Mutating a minibinder against a DUF4237 domain-containing protein

Target, a DUF4237 domain-containing protein from Microbacterium: MPTYAYTGTLADIGLGALTALMPRMAVHPEVEAFGPDGLISDVPVPVTVDPVTGAFTMNLIPSGDLTPTTGGSPGVDYIIEVARFEQTIDGTYYAGTDVWKFTAVAGGGNIGGMKGGSLLAVWIGPPWPPAPLPAGLYIDTLPPNPWGVVTRA

Starting binder: MRIKREVDDKNRLKVTVIDDGKEKKKIEALISESKEKVEIEQTITIRHEGITILIIQFDKLPDVIVVVFVKVLPNGGIEVNIRVVNKDDFQ

Structure prediction before any mutation:
Amino acid sequence: MPTYAYTGTLADIGLGALTALMPRMAVHPEVEAFGPDGLISDVPVPVTVDPVTGAFTMNLIPSGDLTPTTGGSPGVDYIIEVARFEQTIDGTYYAGTDVWKFTAVAGGGNIGGMKGGSLLAVWIGPPWPPAPLPAGLYIDTLPPNPWGVVTRA
Amino acid sequence: MRIKREVDDKNRLKVTVIDDGKEKKKIEALISESKEKVEIEQTITIRHEGITILIIQFDKLPDVIVVVFVKVLPNGGIEVNIRVVNKDDFQ
């Protein structure tokens, strides 16, 4: 089963400012898929990020070799999640996740240049970032309507 | 824990939470009244502290997302919520 190295830095996917923070990065296929040698789960797998350079490497099966378990044509993109943590005087809290979607072309390479690359910021709060609000999807966790108010700046 | 999701022939998104090999919760939501069946195009999974959030997009429905919340309670129970959101709610 051929896997290839898919590489980059956080800066290559627009997240360079997170390098010095406590980012947690993970990768998974967009959906559960069949690969050449069996089932490939969509459970996120941690990816080590160099805390100085922001560099990372993932060994993945090319997207074109994956078929959704629900059927259809081959071709399953990958999702990278980069969790944001914010420091306060009361400690560290989870502030949301930045998401990078890409098509893992055969042969590997830097993911920042691959087709289908796109960034989505997901903010989970309150608290929220200061105004003016950054672009992204905003998910409210407070009662009375937890998880039910989804807004975009 | 596994969170299965599928769209049936009536365009209902069905979400099943399986933990320790056993179905713990099942919830569903209608995502389209169209006769044309839609399929899941993308799922973004966010996991933090016993909370799992799925953000689900569908082919042929560019204006719709579904957000599924799965929370593991202190007693080991599982709470599941589902919200269908249109892009017009993006302000």

The structures and binding effects here are model predictions, so experiments might show something different.

1. Problem: Is predicted binding preserved, improved, or reduced following R2V/I55M/V85I/F90K? Solution: Reduced, so the starting design stays as the reference. There, binder R2 forms a salt bridge with target E32, while binder I55, V85 and F90 cover a mostly hydrophobic surface of target V122, L137, V150 and R152. Losing a charge pair and an aromatic ring may hurt, but the candidate has no reliable modelled placement to confirm this.

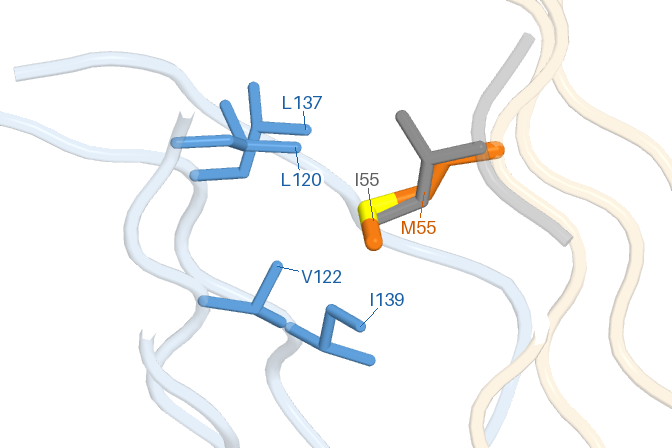
I55M with target L120, V122, L137 and I139, showing the old side chain in gray, the new in orange and target residues in blue. Only one of the repeated predictions is pictured each time, with dashes for its possible hydrogen bonds; the text follows the consensus of the predictions, so the two can differ.

2. Problem: How does H48V/I55W/I65V/F90V compare with the reference in predicted affinity? Solution: It falls short. Valine shrinks three binder side chains: H48, which meets target F85 and Y94; I65, against target L137; and F90, against target V150 and R152. Tryptophan at 55 may also crowd target V122 and L137, though the new complex is too uncertain to tell.

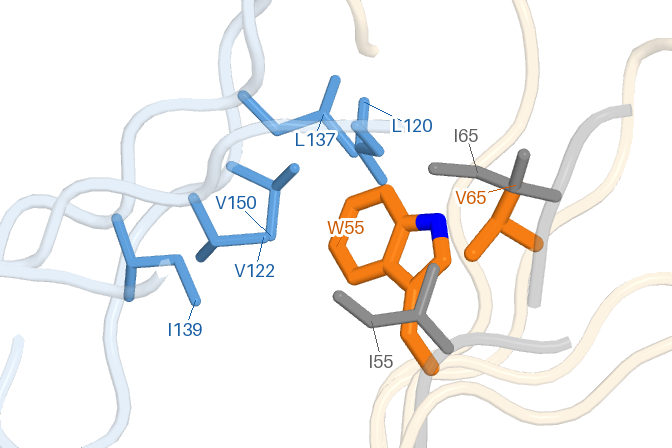
I55W/I65V with target L120, V122, L137, I139 and V150.

3. Problem: Is Q42Y worth pursuing for binding? Solution: Yes, it is predicted to bind better and becomes the reference. On binder strand 4, glutamine lies against target E30, I79 and K101, whereas tyrosine contacts target E30 and L119. Position 42 loses its backbone hydrogen bond to target E30, but the backbones of binder T43 and T45 now bond to target E30 and H28, respectively. The gain may come from these bonds or from the ring meeting a nonpolar leucine.

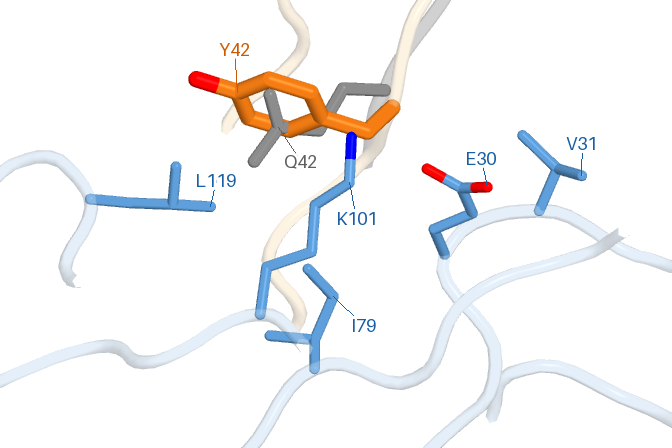
Q42Y with target E30, V31, I79, K101 and L119.

4. Problem: Is I44M a help, a hindrance, or neither for predicted binding? Solution: Neither, really, and the reference stands. On strand 4, isoleucine touches target I79, E81 and V99; methionine keeps V99 and reaches target T97 and V122. The binder shifts, losing salt bridges to target E32 and D42 and gaining one to target K101. These exchanges seem to cancel.

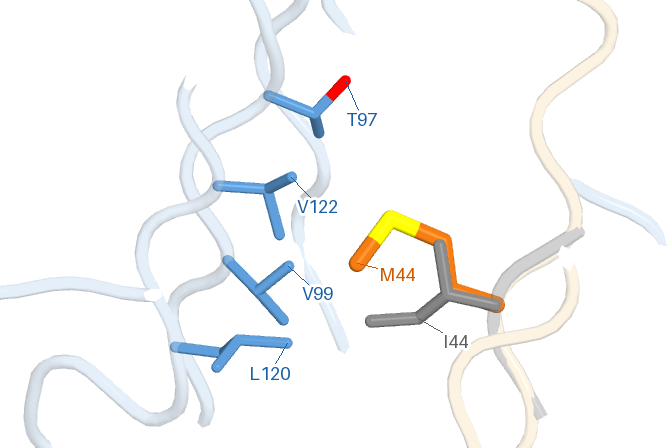
I44M with target T97, V99, L120 and V122, the old binder overlaid on the new pose.

5. Problem: Compared with the reference, does R5Y/H48R/N81V/R83Y have improved binding? Solution: No, predicted binding declines sharply. The mutations remove binder R5's salt bridge to target D42 and put a long, charged arginine where binder H48 meets target Y94 and I124. They also replace two strand 7 residues that together cover target W147 and V150. With no dependable structure, the cause stays open.

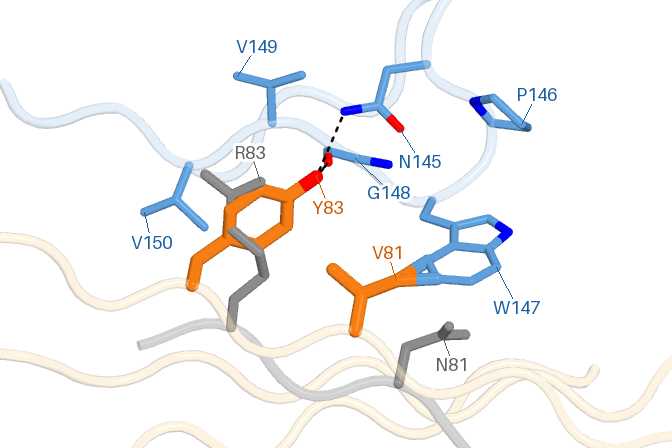
N81V/R83Y with target N145, P146, W147, G148, V149 and V150.

6. Problem: Is predicted binding preserved, improved, or reduced following E49K/I53M? Solution: Greatly improved, making this the reference. On strand 5, isoleucine only grazes target I124 and I139, while the longer, flexible methionine settles against I139. Binder loop residue 49 reverses charge and now brushes target T141. Elsewhere, binder E41 gains a salt bridge to target K101, and binder R2 loses its own to target E32. Better packing and altered charge are both plausible causes, but neither mutation is tested alone.

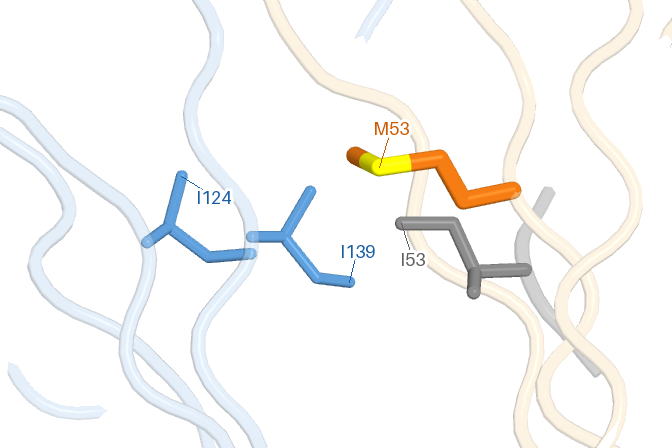
I53M with target I124 and I139.

7. Problem: Is Y42K/I51R worth pursuing for binding? Solution: No, it is predicted to bind far worse, with no convincing bound arrangement. Binder Y42 rests on target E30, I79 and L119; lysine might suit the glutamate but probably covers the two hydrophobic residues poorly. Binder I51, on strand 5, has no lasting target contact in the reference, yet a charge there could also contribute.

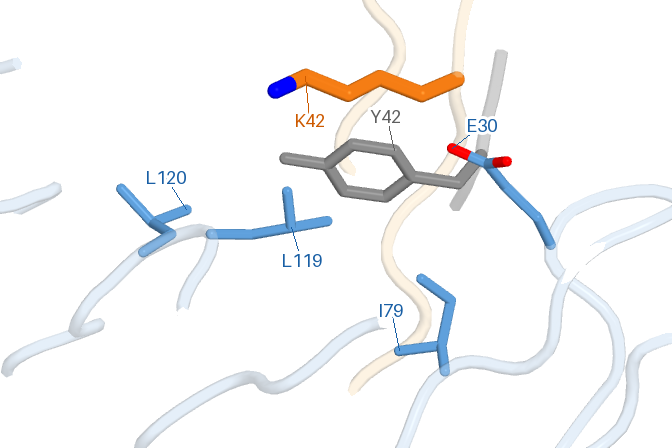
Y42K with target E30, I79, L119 and L120.

8. Problem: How does K71R compare with the reference in predicted affinity? Solution: It matches closely and is not kept. On strand 6, lysine lies against target W147, while arginine only skims target P146. The positive charge is conserved, and the lysine's packing appears dispensable.

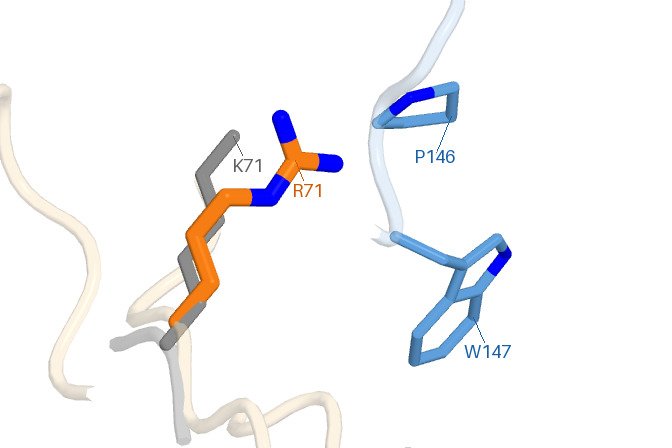
K71R with target P146 and W147.

9. Problem: What is the verdict on I51F/E79V/R83F/V85I: a help, a hindrance, or neither? Solution: A major hindrance to predicted binding. Three mutations fall on strand 7, where binder E79 meets target W147, and binder R83 and V85 meet target V150. Extra hydrophobicity might seem suitable, yet the candidate cannot be placed reliably. Crowding is possible, but the contacts offer no clear explanation.

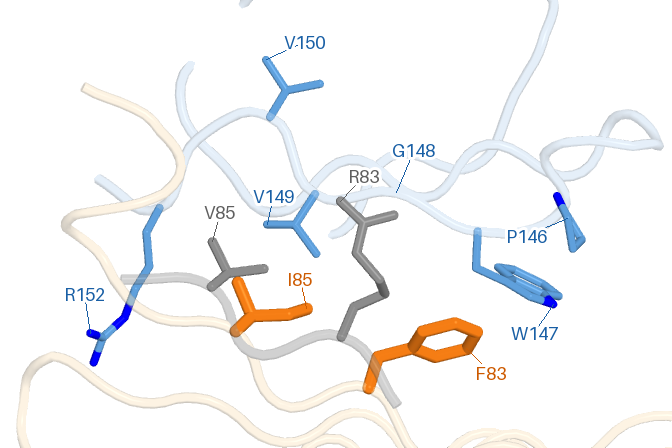
R83F/V85I with target P146, W147, G148, V149, V150 and R152.

10. Problem: Does E41L/I44Q/K71R/R83Q improve on the reference's binding? Solution: No, predicted binding drops steeply. Leucine at 41 gives up the salt bridge to target K101. Glutamine at 44 hydrogen-bonds to the backbone of target L120 but brings a polar amide beside target V99 and L119. Glutamine at 83 adds a hydrogen bond to the backbone of target V150. Since K71R alone changes little, the strand 4 costs may outweigh these new bonds.

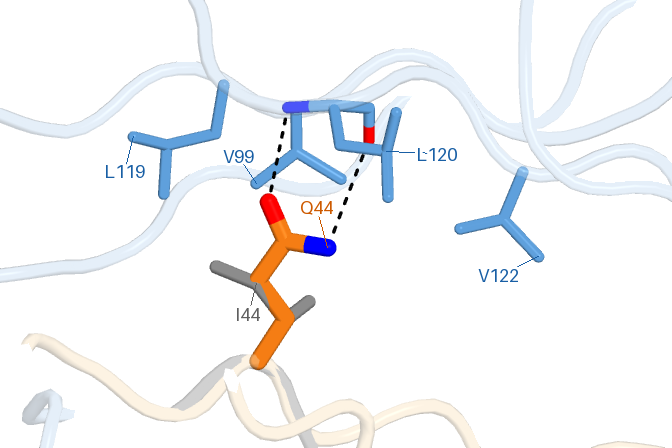
I44Q with target V99, L119, L120 and V122, the old binder overlaid on the new pose.

11. Problem: Is predicted binding preserved, improved, or reduced following I27V/K71Y/E79D/R83Q? Solution: Improved, and all four mutations enter the reference. Binder Q83 keeps arginine's contact with target V150 and adds a hydrogen bond to its backbone. Binder Y71 sets an aromatic ring against target W147, which the shorter aspartate at 79 no longer reaches. Position 27, on strand 3, makes no steady contact either way. The bond and ring are likely contributors, though neither is isolated.

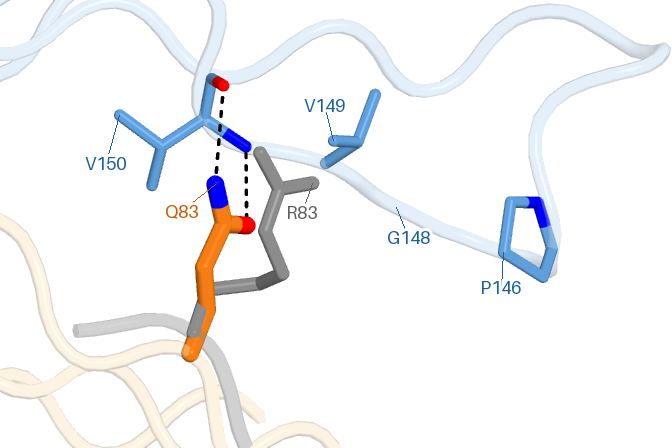
R83Q with target P146, G148, V149 and V150.

12. Problem: Is V67P worth pursuing for binding? Solution: No, its computed binding is much worse. Binder V67 sits within strand 6 against target V150. Proline lacks the backbone NH used in strand pairing, so it probably distorts the binder's sheet, consistent with the absence of a credible complex.

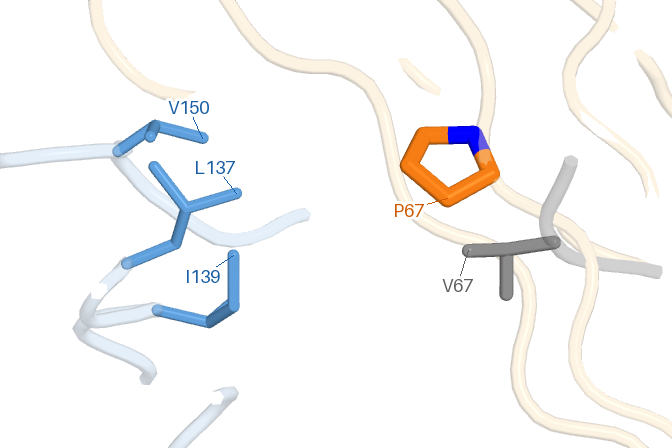
V67P with target L137, I139 and V150.

13. Problem: How does R5K/I31P/Y42K/T43I compare with the reference in predicted affinity? Solution: It falls far short, and its placement is uncertain. Lysine again replaces the ring covering target I79 and L119, making Y42K a suspect. However, the candidate also alters binder R5, the partner of target D42, adds a loop proline, and makes position 43 nonpolar near target H28, E30 and E81.

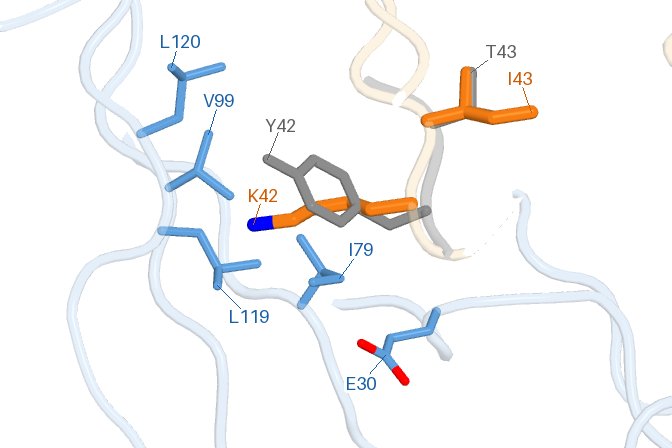
Y42K/T43I with target E30, I79, V99, L119 and L120, the candidate overlaid on the earlier design's pose.

14. Problem: Is R5V/K14R/K49D/Q83R a help, a hindrance, or neither for predicted binding? Solution: A large hindrance. Valine at 5, on strand 1, loses the salt bridge to target D42, and aspartate at 49 loses a faint contact with target T141. Arginine at 83 surrenders both the hydrogen bond and the packing with target V150, merely grazing target V149. Position 14 stays off the interface, so the other three changes are likelier causes.

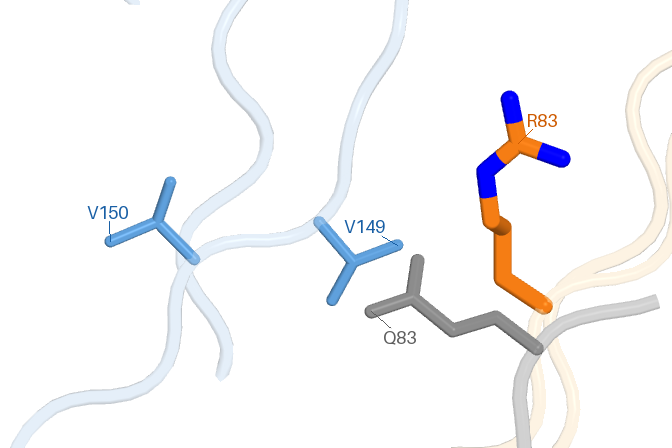
Q83R with target V149 and V150.

15. Problem: Compared with the reference, does I46K/I55L/Q57R/F69L have improved binding? Solution: No, predicted binding declines heavily. Lysine puts a charge where binder I46 nestles against target Y94 and V122, and arginine adds another near target L119. The leucines reshape binder I55, against target V122 and L137, and binder F69, against target I139, G148 and V149. Disrupted hydrophobic packing is a reasonable guess, as no trustworthy complex emerges.

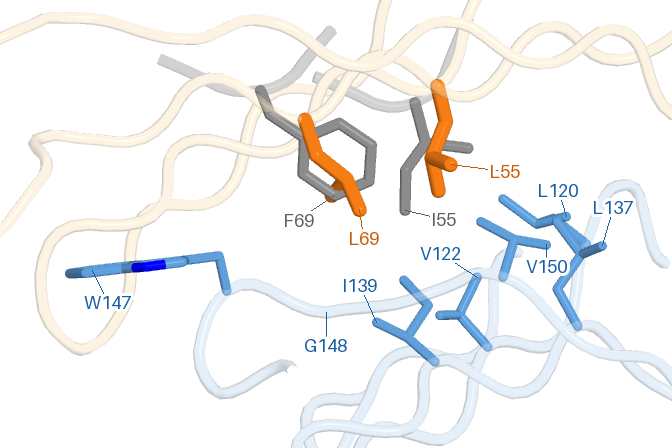
I55L/F69L with target L120, V122, L137, I139, W147, G148 and V150.

16. Problem: Is predicted binding preserved, improved, or reduced following Y42M/I44A? Solution: Greatly reduced. Methionine still touches target I79 and L119, but packing against target E30 gives way to a hydrogen bond from the binder's backbone. Alanine keeps target V99 and loses target E81. Binder E41's salt bridge and binder I46's contact with target Y94 also disappear, suggesting that smaller side chains seat strand 4 less well.

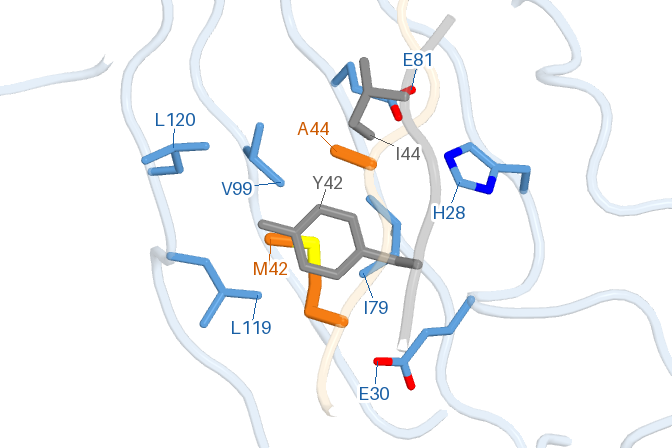
Y42M/I44A with target H28, E30, I79, E81, V99, L119 and L120.

17. Problem: Is Y42H worth pursuing for binding? Solution: No, it is expected to bind far worse. Histidine retains target E30 and L119 but loses target I79. Binder E41 and I46 again part from target K101 and Y94, and regained bonds to target E30 and E32 do not appear to compensate. The site seems to prefer tyrosine's larger, more hydrophobic ring.

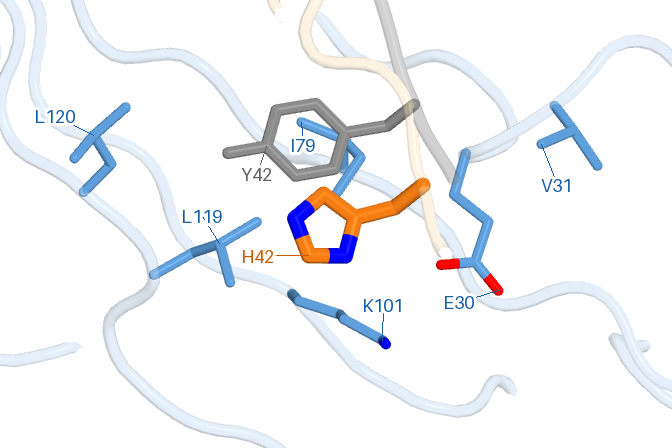
Y42H with target E30, V31, I79, K101, L119 and L120.

18. Problem: How does I44Y/F69N compare with the reference in predicted affinity? Solution: It falls far below it, with no well-defined binding position. Tyrosine may be too bulky where binder I44 fits against target E81 and V99. Asparagine is small and polar, probably a poor substitute for binder F69's ring over target I139, G148 and V149. Either could be responsible.

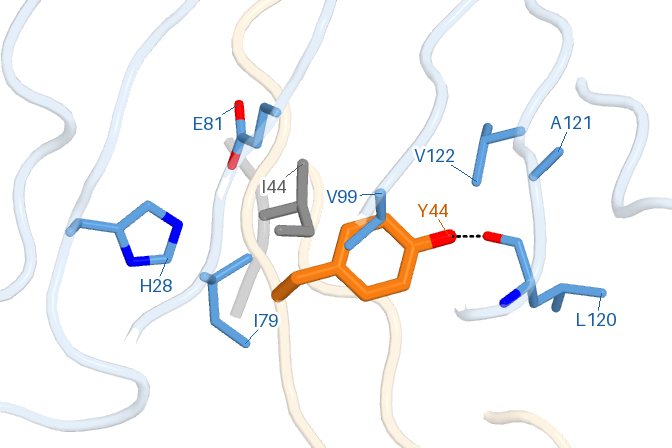
I44Y with target H28, I79, E81, V99, L120, A121 and V122.

The best design is candidate 11, which carries I27V/Q42Y/E49K/I53M/K71Y/E79D/R83Q. It is predicted to bind far better than the start, through a confidently modelled interface.

Final binder: MRIKREVDDKNRLKVTVIDDGKEKKKVEALISESKEKVEIEYTITIRHKGITMLIIQFDKLPDVIVVVFVYVLPNGGIDVNIQVVNKDDFQ

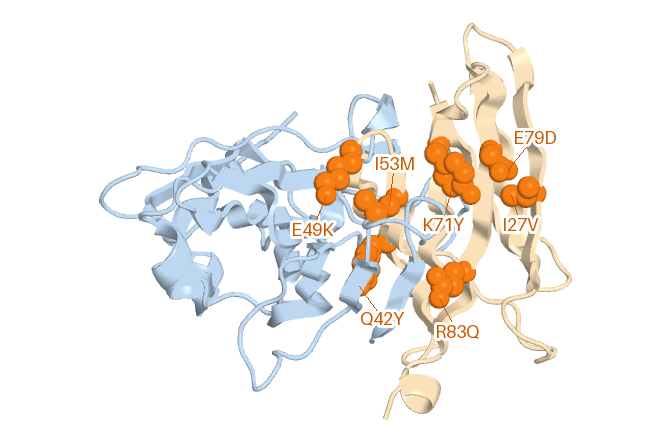
The final complex, with the target pale blue, the binder pale orange and side chains that differ from the start as orange spheres.

The predictions favor a broad, mostly hydrophobic sheet face. The clearest preference is for tyrosine at binder position 42, against target E30, I79 and L119, where it beats glutamine and histidine in single mutations. Position 44 accepts isoleucine or methionine against target V99, and binder I46 and H48 cover target Y94. Binder M53, I55, I65 and F69 spread nonpolar side chains over target V122, I124, L137 and I139. Binder I51 and Y71 meet target W147, binder V67 and V85 meet target V150, and binder F90 covers target T151 to A153.

The favored polar contacts join binder R5 to target D42, binder E41 to target K101, and binder Q83 to the backbone of target V150. Support for these, as for binder K49, M53 and Y71, comes mainly from grouped mutations. The predictions argue against proline at 67 and, less certainly, against positive charge at 42, 46, 48 or 51, a tiny, polar or bulky residue at 44, and loss of the ring at 69.